User: The target is a DUF2934 domain-containing protein from Chromatiaceae; the sequence may be one domain of it. Residues are numbered sequentially along each chain.
Target: MNVDPNDSPTPEQRHEMIEIAAYYLAECRGFSSEEAESDWFAAERVIDALIAERRLDRSMERERRSVAIRNALVIQES
Starting nanobody: QVKLQESGGGLVQPGESLTLSCAVSVRIFSTALLGWYRQAPGKQREMVASISVTGLINYLDSVKGRFTVSRDNTKNTVKLQMNSLKPEDTAIYYCNAGRFGGPRLVDYWGQGTQVTVSS

Folding the sequences together gives this model.
Amino acid sequence: MNVDPNDSPTPEQRHEMIEIAAYYLAECRGFSSEEAESDWFAAERVIDALIAERRLDRSMERERRSVAIRNALVIQES
Amino acid sequence: QVKLQESGGGLVQPGESLTLSCAVSVRIFSTALLGWYRQAPGKQREMVASISVTGLINYLDSVKGRFTVSRDNTKNTVKLQMNSLKPEDTAIYYCNAGRFGGPRLVDYWGQGTQVTVSS
Repeated sequence: MNVDPNDSPTPEQRHEMIEIAAYYLAECRGFSSEEAESDWFAAERVIDALIAERRLDRSMERERRSVAIRNALVIQES
Repeated sequence: QVKLQESGGGLVQPGESLTLSCAVSVRIFSTALLGWYRQAPGKQREMVASISVTGLINYLDSVKGRFTVSRDNTKNTVKLQMNSLKPEDTAIYYCNAGRFGGPRLVDYWGQGTQVTVSS
């Protein structure tokens, strides 16, 4: 055990957060398999930034997590 | 494990109504494009209705004005209200969730519920 386990999302939680972020990016672009990979990696960058900024953590409820992610994506798009 | 389970299908007369319901696991419900597809014997599966997490809705042209898709965030269900049913609506109706499972979009399907409209 070598990282702040009470603050940082687990690898499984991180993956789920990327799924959420990728969904919102795809929704904005009109869901396309051709853009899916690009949306995924853009989502990964956003999620990792939010984790580094401590805006996503291990204990956050799923709904609040989704709201935080959506809000971050709106800022990034503008 | 991902679960989508449909209910509400049946046999009806032309002009009658049915409501289909789909229970969606909590993990999927808030992270997927949800919708309904149908497949008649010998035909390709076709999208009937979809509803996004933010409430964007699309319909197959032939069902517009007759079918209404909705989501219930408290029960994690998506519903399809089917009014003015016609024999051509006869099909197996599938609940669908399109979501990321990695860098690709993946579709998840229920087992289907039969809707039969007498000819």

Reply: Every structure and every outcome discussed here is computed by a model; none has been measured in a laboratory.

User: The starting nanobody is the first parent. What does the mutation valine 53 to arginine do, in CDR2?

Reply: It is expected to reduce affinity sharply, so the parent stays as it is. Val53 rests against the target's Tyr23, and its backbone hydrogen-bonds to that residue. With Arg53 the model finds no pose it can trust, so the new contacts can't be read and the cause stays open.

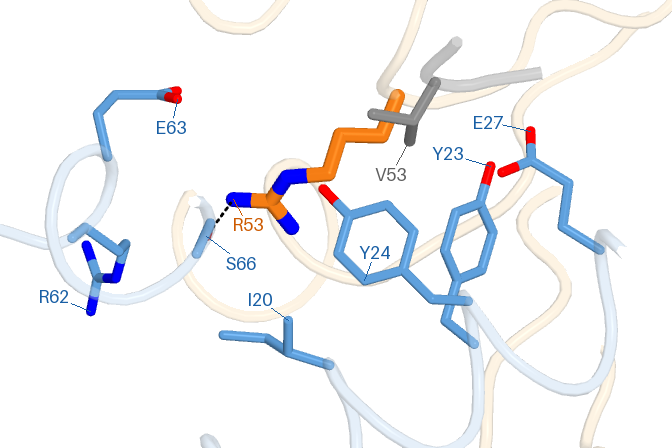
Valine 53 to arginine, with the old side chain in gray, the new one in orange and target residues including Tyr23, Tyr24 and Glu27 in blue. Dashes in these pictures mark polar contacts in a single prediction; only those that persist from model to model count as bonds in the text.

User: Next, a double mutant of the same parent: alanine 32 to serine in CDR1 and serine 52 to threonine in CDR2?

Reply: Together they are expected to enhance affinity, and the double mutant becomes the parent. The mutated positions hardly change their own contacts: residue 32 grazes the target's Tyr23 before and after, and Thr52 keeps the hydrogen bond and contact that Ser52 makes with the target's Glu27. Elsewhere, the binder's Arg27 gains a salt bridge with the target's Glu19, while Phe100 loses its contact with Glu19. The new pairing of opposite charges may contribute, but the two mutations are not separated.

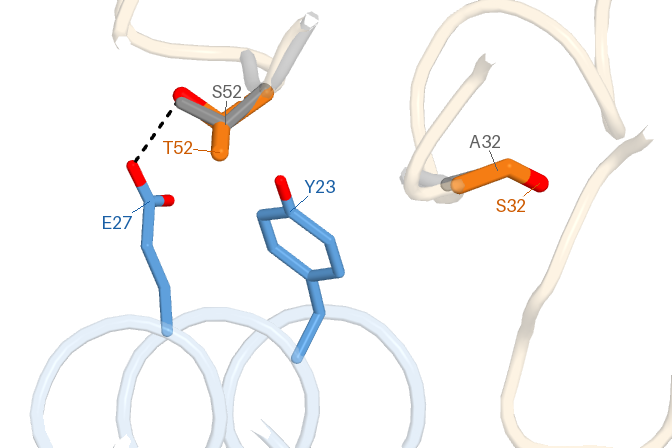
Serine 52 to threonine and alanine 32 to serine, shown with target residues Tyr23 and Glu27.

User: In that parent, what about leucine 33 to tyrosine, in CDR1?

Reply: This mutant is expected to reduce affinity, and the parent is kept. Leu33 sits against the target's Phe31. Tyr33 still does, and also reaches the target's Tyr23, while the binder's Leu56 gains contact with Glu27. On contacts alone this looks like a gain, so they don't explain the loss.

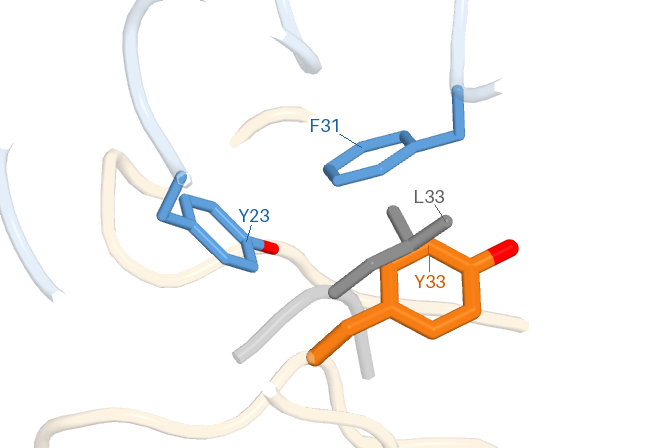
Leucine 33 to tyrosine beside target residues Tyr23 and Phe31.

User: And glycine 102 to leucine, in CDR3?

Reply: Affinity is expected to fall sharply, so this mutation is not carried forward. Gly102 lies close to the target's His15 and Trp40, touching both only lightly. The mutant has no reliable modelled pose. One inference is that this spot has little room for a side chain.

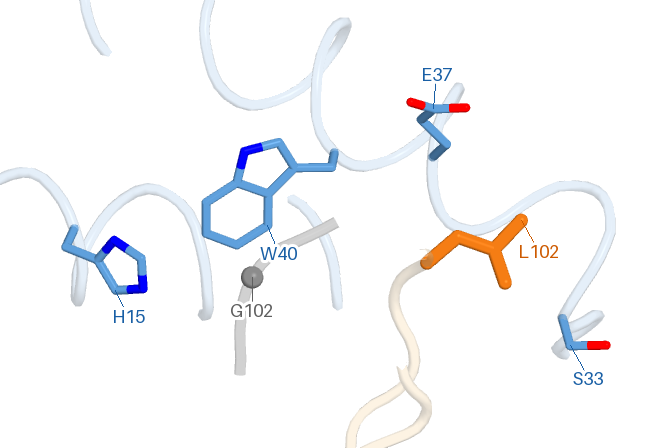
Glycine 102 to leucine, with the mutant laid onto the parent's pose, near target residues His15, Ser33, Glu37 and Trp40.

User: Consider two mutations at once: serine 32 to tryptophan in CDR1 and glycine 101 to serine in CDR3.

Reply: The pair is expected to reduce affinity sharply, and the parent stands. Ser32 has only a light contact with the target's Tyr23, and Gly101 is similarly light against His15 and Glu19. The mutant's pose is too uncertain to show what replaces these contacts. Nor can the loss be assigned to either mutation.

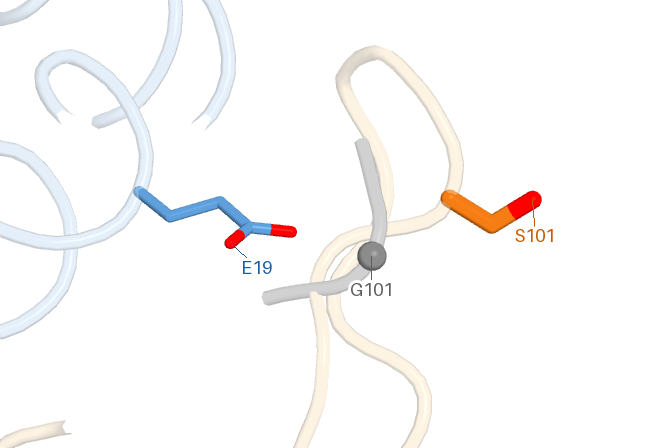
Glycine 101 to serine near target residue Glu19.

User: What does valine 53 to isoleucine do in the same parent?

Reply: It is expected to reduce affinity, so Val53 remains. In this parent Val53 touches the target's Tyr23 and Tyr24, with its backbone hydrogen-bonded to Tyr23. Ile53 keeps that bond and the Tyr23 contact but loses Tyr24. Both side chains are nonpolar, so the lost contact is a likelier reason than any change in polarity.

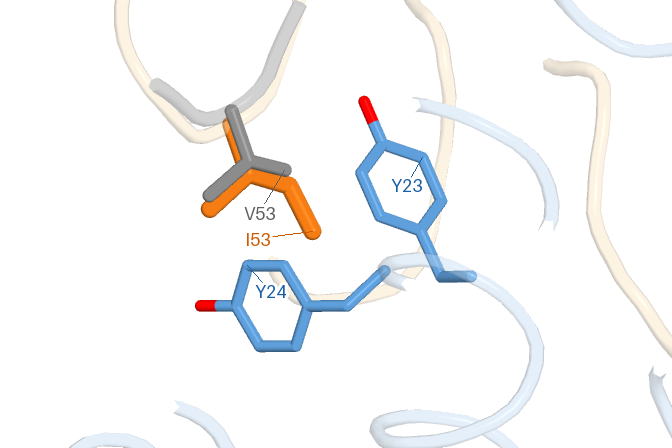
Valine 53 to isoleucine beside target residues Tyr23 and Tyr24.

User: And glycine 102 to proline?

Reply: A sharp reduction in affinity is expected, and the parent is unchanged. Gly102's light contacts with the target's His15 and Trp40 give way to a pose the model cannot place with confidence. Proline is also bulkier than glycine, which fits the idea of a tight spot.

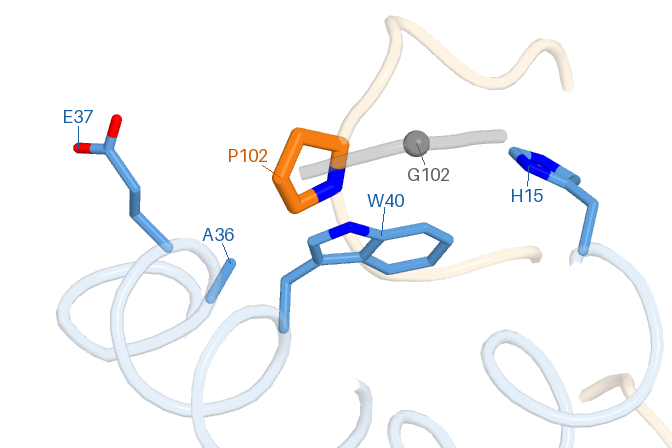
Glycine 102 to proline near target residues His15, Ala36, Glu37 and Trp40.

User: In CDR1, what about threonine 31 to histidine?

Reply: The mutant is expected to enhance affinity, and it becomes the parent. Thr31 touches only the target's Ile20. His31 keeps that contact, adds Tyr23 and Tyr24, and hydrogen-bonds to Tyr24 and Ser66. The backbones of Val53 and Thr54 also gain hydrogen bonds to the target's Glu27, and Phe100 touches Glu19 again. A plausible reason is that histidine is both aromatic and polar, which suits a patch of tyrosines and a serine.

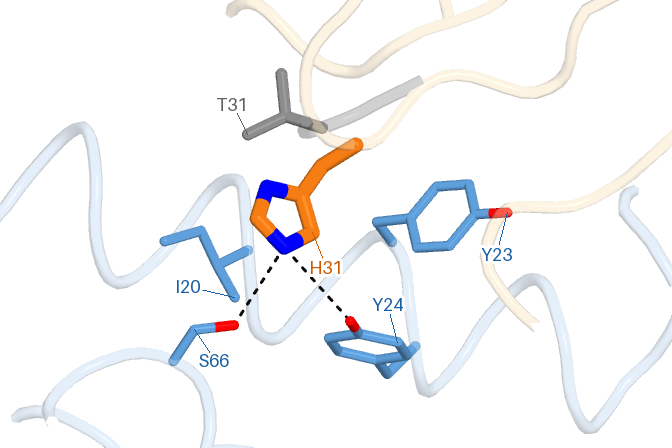
Threonine 31 to histidine among target residues Ile20, Tyr23, Tyr24 and Ser66.

User: With His31 in the parent, how does glycine 102 to valine fare?

Reply: It is expected to reduce affinity sharply, so the His31 parent stays. Val102 does make contact with the target's Glu19 and Trp40, but the whole binder shifts. His31 loses its contact with Tyr24 and its hydrogen bonds to Tyr24 and Ser66. New contacts appear, including Thr52 with Phe31, yet they don't seem to make up for this. The added bulk at 102 may be what forces the shift.

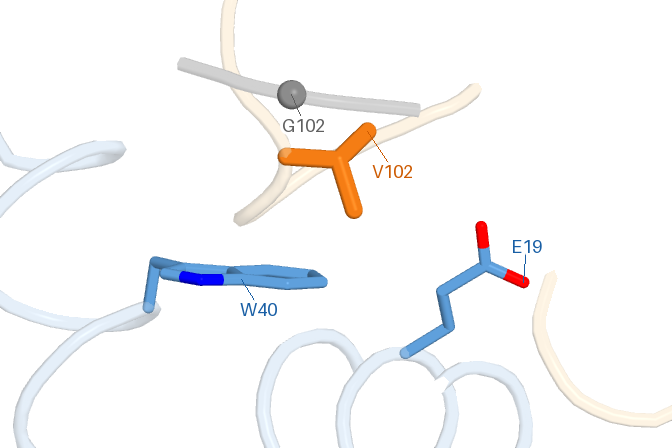
Glycine 102 to valine, with the parent laid onto the mutant's pose, near target residues Glu19 and Trp40.

User: Now a pair: serine 32 to tyrosine in CDR1 and phenylalanine 100 to arginine in CDR3?

Reply: This double mutant is expected to reduce affinity sharply, and the parent is kept. Phe100 lies among the target's Glu19, Ala22, Tyr23, Ala26, Ala36 and Trp40; Arg100 keeps only Ala22 and Ala36. Tyr32 gains a backbone hydrogen bond to Tyr23, but His31 loses its bond to Ser66, and the backbones of Val53 and Thr54 lose theirs to Glu27. A charged side chain probably suits that largely nonpolar pocket poorly, though the two mutations are not tested apart.

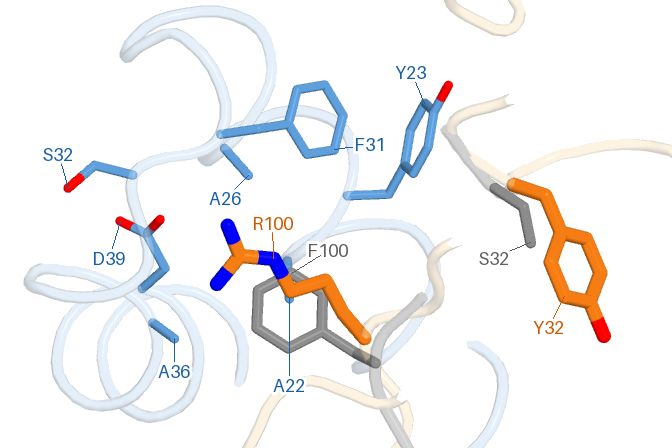
Phenylalanine 100 to arginine and serine 32 to tyrosine, with target residues including Ala22, Tyr23, Ala26 and Ala36.

User: And serine 32 to leucine by itself?

Reply: Affinity is expected to drop, so Ser32 stays. Leu32 gains a backbone hydrogen bond to the target's Tyr23, and Phe29, Thr54 and Leu56 pick up contacts with Arg62, Arg70 and Glu27. Against that, His31 loses its hydrogen bond to Ser66, and Val53 loses its contact with Tyr24 and its backbone bond to Glu27. The losses around His31 and Val53 may outweigh the gains.

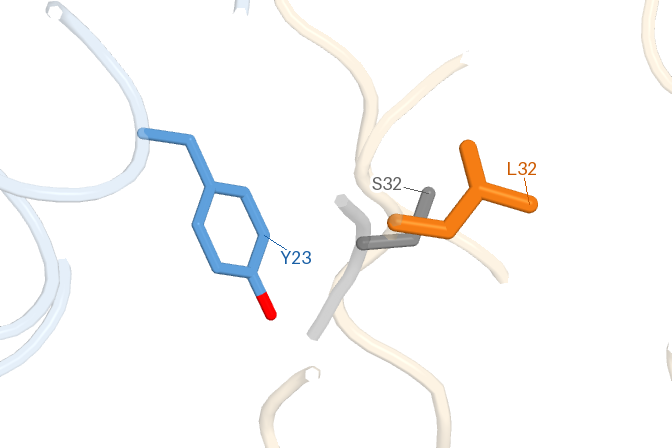
Serine 32 to leucine beside target residue Tyr23.

User: What happens with leucine 105 to glutamate, in CDR3?

Reply: A sharp reduction in affinity is expected, and the parent is unchanged. Leu105 sits against the target's Phe31 and Ala36, whereas Glu105 holds no lasting contact with the target. The pose shifts, and His31 loses its contact with Tyr24 and its hydrogen bonds to Tyr24 and Ser66. The likely reason is that a negative charge replaces a nonpolar side chain at a nonpolar contact.

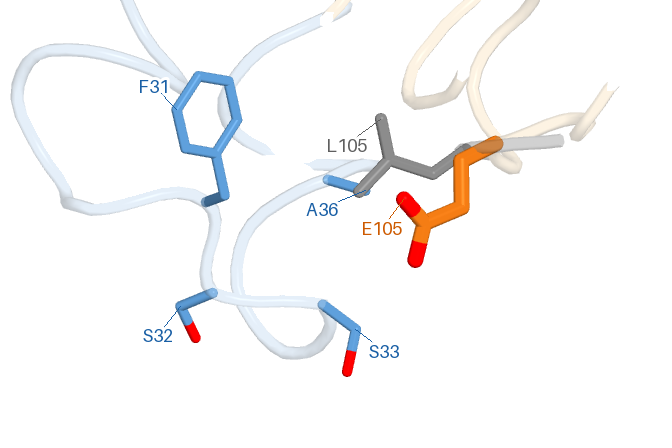
Leucine 105 to glutamate near target residues Phe31, Ser32, Ser33 and Ala36.

User: And glycine 102 to phenylalanine?

Reply: It is expected to reduce affinity sharply, so Gly102 remains. Its light contacts with His15 and Trp40 are replaced by no dependable pose. An aromatic target neighbor such as Trp40 might seem to invite phenylalanine, but size is probably the problem here too.

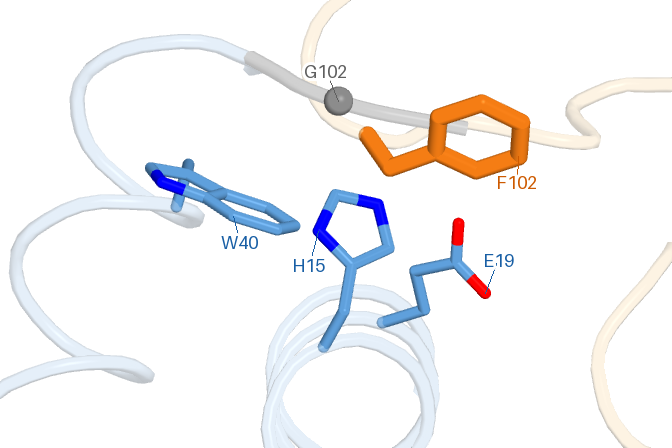
Glycine 102 to phenylalanine near target residues His15, Glu19 and Trp40.

User: At the start of CDR3, what about glycine 98 to leucine?

Reply: This mutant is expected to enhance affinity, and it becomes the parent. Gly98 has no lasting contact with the target, while Leu98 rests against Phe31. The backbone of Gly101 loses a hydrogen bond to His15. A nonpolar contact with an aromatic ring plausibly more than repays that loss.

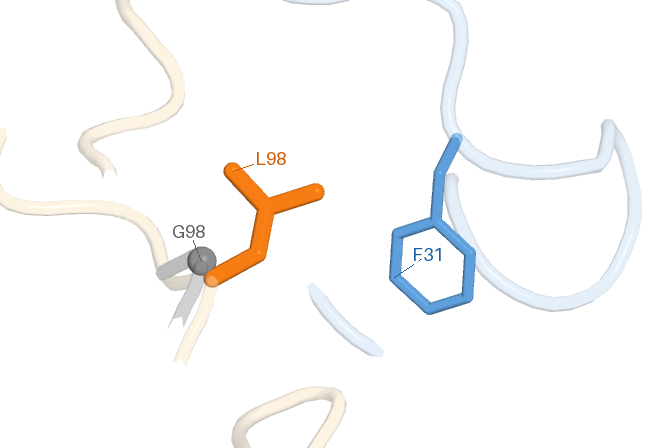
Glycine 98 to leucine beside target residue Phe31.

User: In this Leu98 parent, what does valine 53 to arginine do?

Reply: Affinity is expected to stay about the same, so the mutation is not adopted. Arg53 keeps Val53's contacts with Tyr23 and Tyr24 and its backbone hydrogen bonds to Tyr23 and Glu27. It adds a hydrogen bond to Tyr24 and a salt bridge with the target's Glu63, but His31 loses its own bond to Tyr24. Gain and loss may roughly cancel. The same mutation looks far more harmful in the starting nanobody, so its effect depends on the surrounding design.

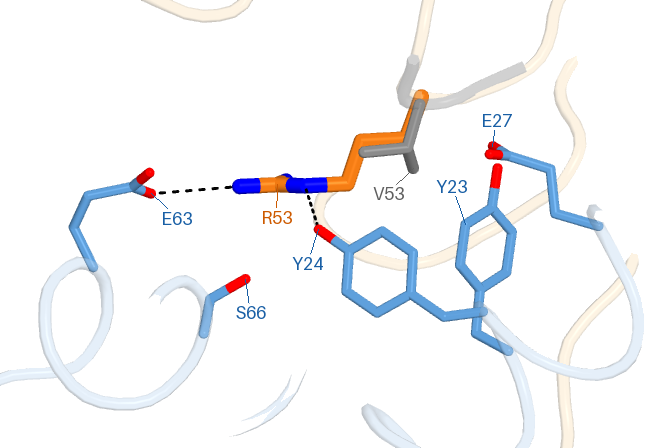
Valine 53 to arginine in the Leu98 parent, with target residues Tyr23, Tyr24, Glu27, Glu63 and Ser66.

User: And isoleucine 57 to threonine, in CDR2?

Reply: No real change in affinity is expected, and the parent is kept. Neither Ile57 nor Thr57 holds a lasting contact with the target, which fits the flat result. The backbone of Val53 does lose its hydrogen bond to Glu27, with no clear cost.

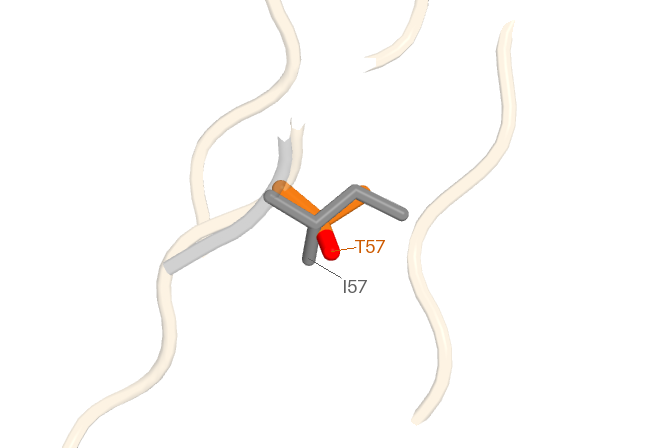
Isoleucine 57 to threonine, with no target residue close enough to be drawn.

User: Which design is the best overall, and what does this target want from a binder?

Reply: The best is the Leu98 parent, which carries His31, Ser32, Thr52 and Leu98. It is expected to enhance affinity strongly over the starting nanobody.
Best design: QVKLQESGGGLVQPGESLTLSCAVSVRIFSHSLLGWYRQAPGKQREMVASITVTGLINYLDSVKGRFTVSRDNTKNTVKLQMNSLKPEDTAIYYCNALRFGGPRLVDYWGQGTQVTVSS

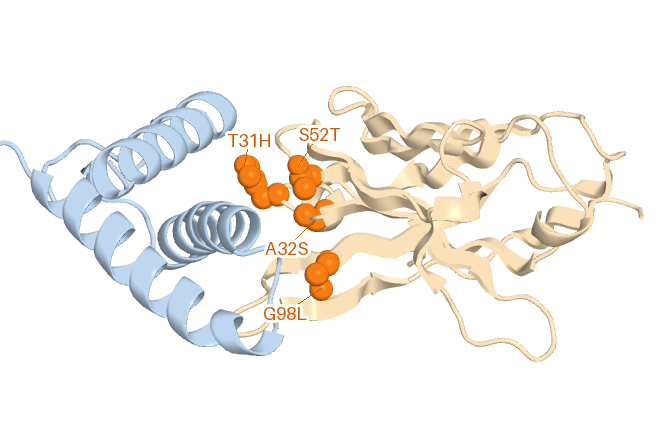
The whole complex, with the target in pale blue, the binder in pale orange and the side chains that differ from the start as orange spheres.

The predictions favor a nonpolar core. Phe100 fills the pocket around Ala22, Ala26, Ala36 and Trp40, Pro103 sits by Glu37 and Trp40, and Leu33, Leu98 and Leu105 gather at Phe31. Avoid a negative charge at 105; arginine at 100 also looks poor, though it is seen only alongside Tyr32. Tyrosine at 33 is disfavored for reasons the contacts don't show.

Around that core, polar and charged groups do the pairing. Position 31 favors histidine, which reaches Tyr23, Tyr24 and Ser66. Thr52 and Thr54 hydrogen-bond to Glu27, and Arg27 and Arg99 form salt bridges with Glu19.

Keep glycine at 102: leucine, proline, valine and phenylalanine are all predicted to be strongly harmful. Keep 32 small, since leucine alone is unfavorable, while tryptophan and tyrosine appear only in poor pairs. At 53, valine is preferred to isoleucine, and arginine's effect depends on the design around it.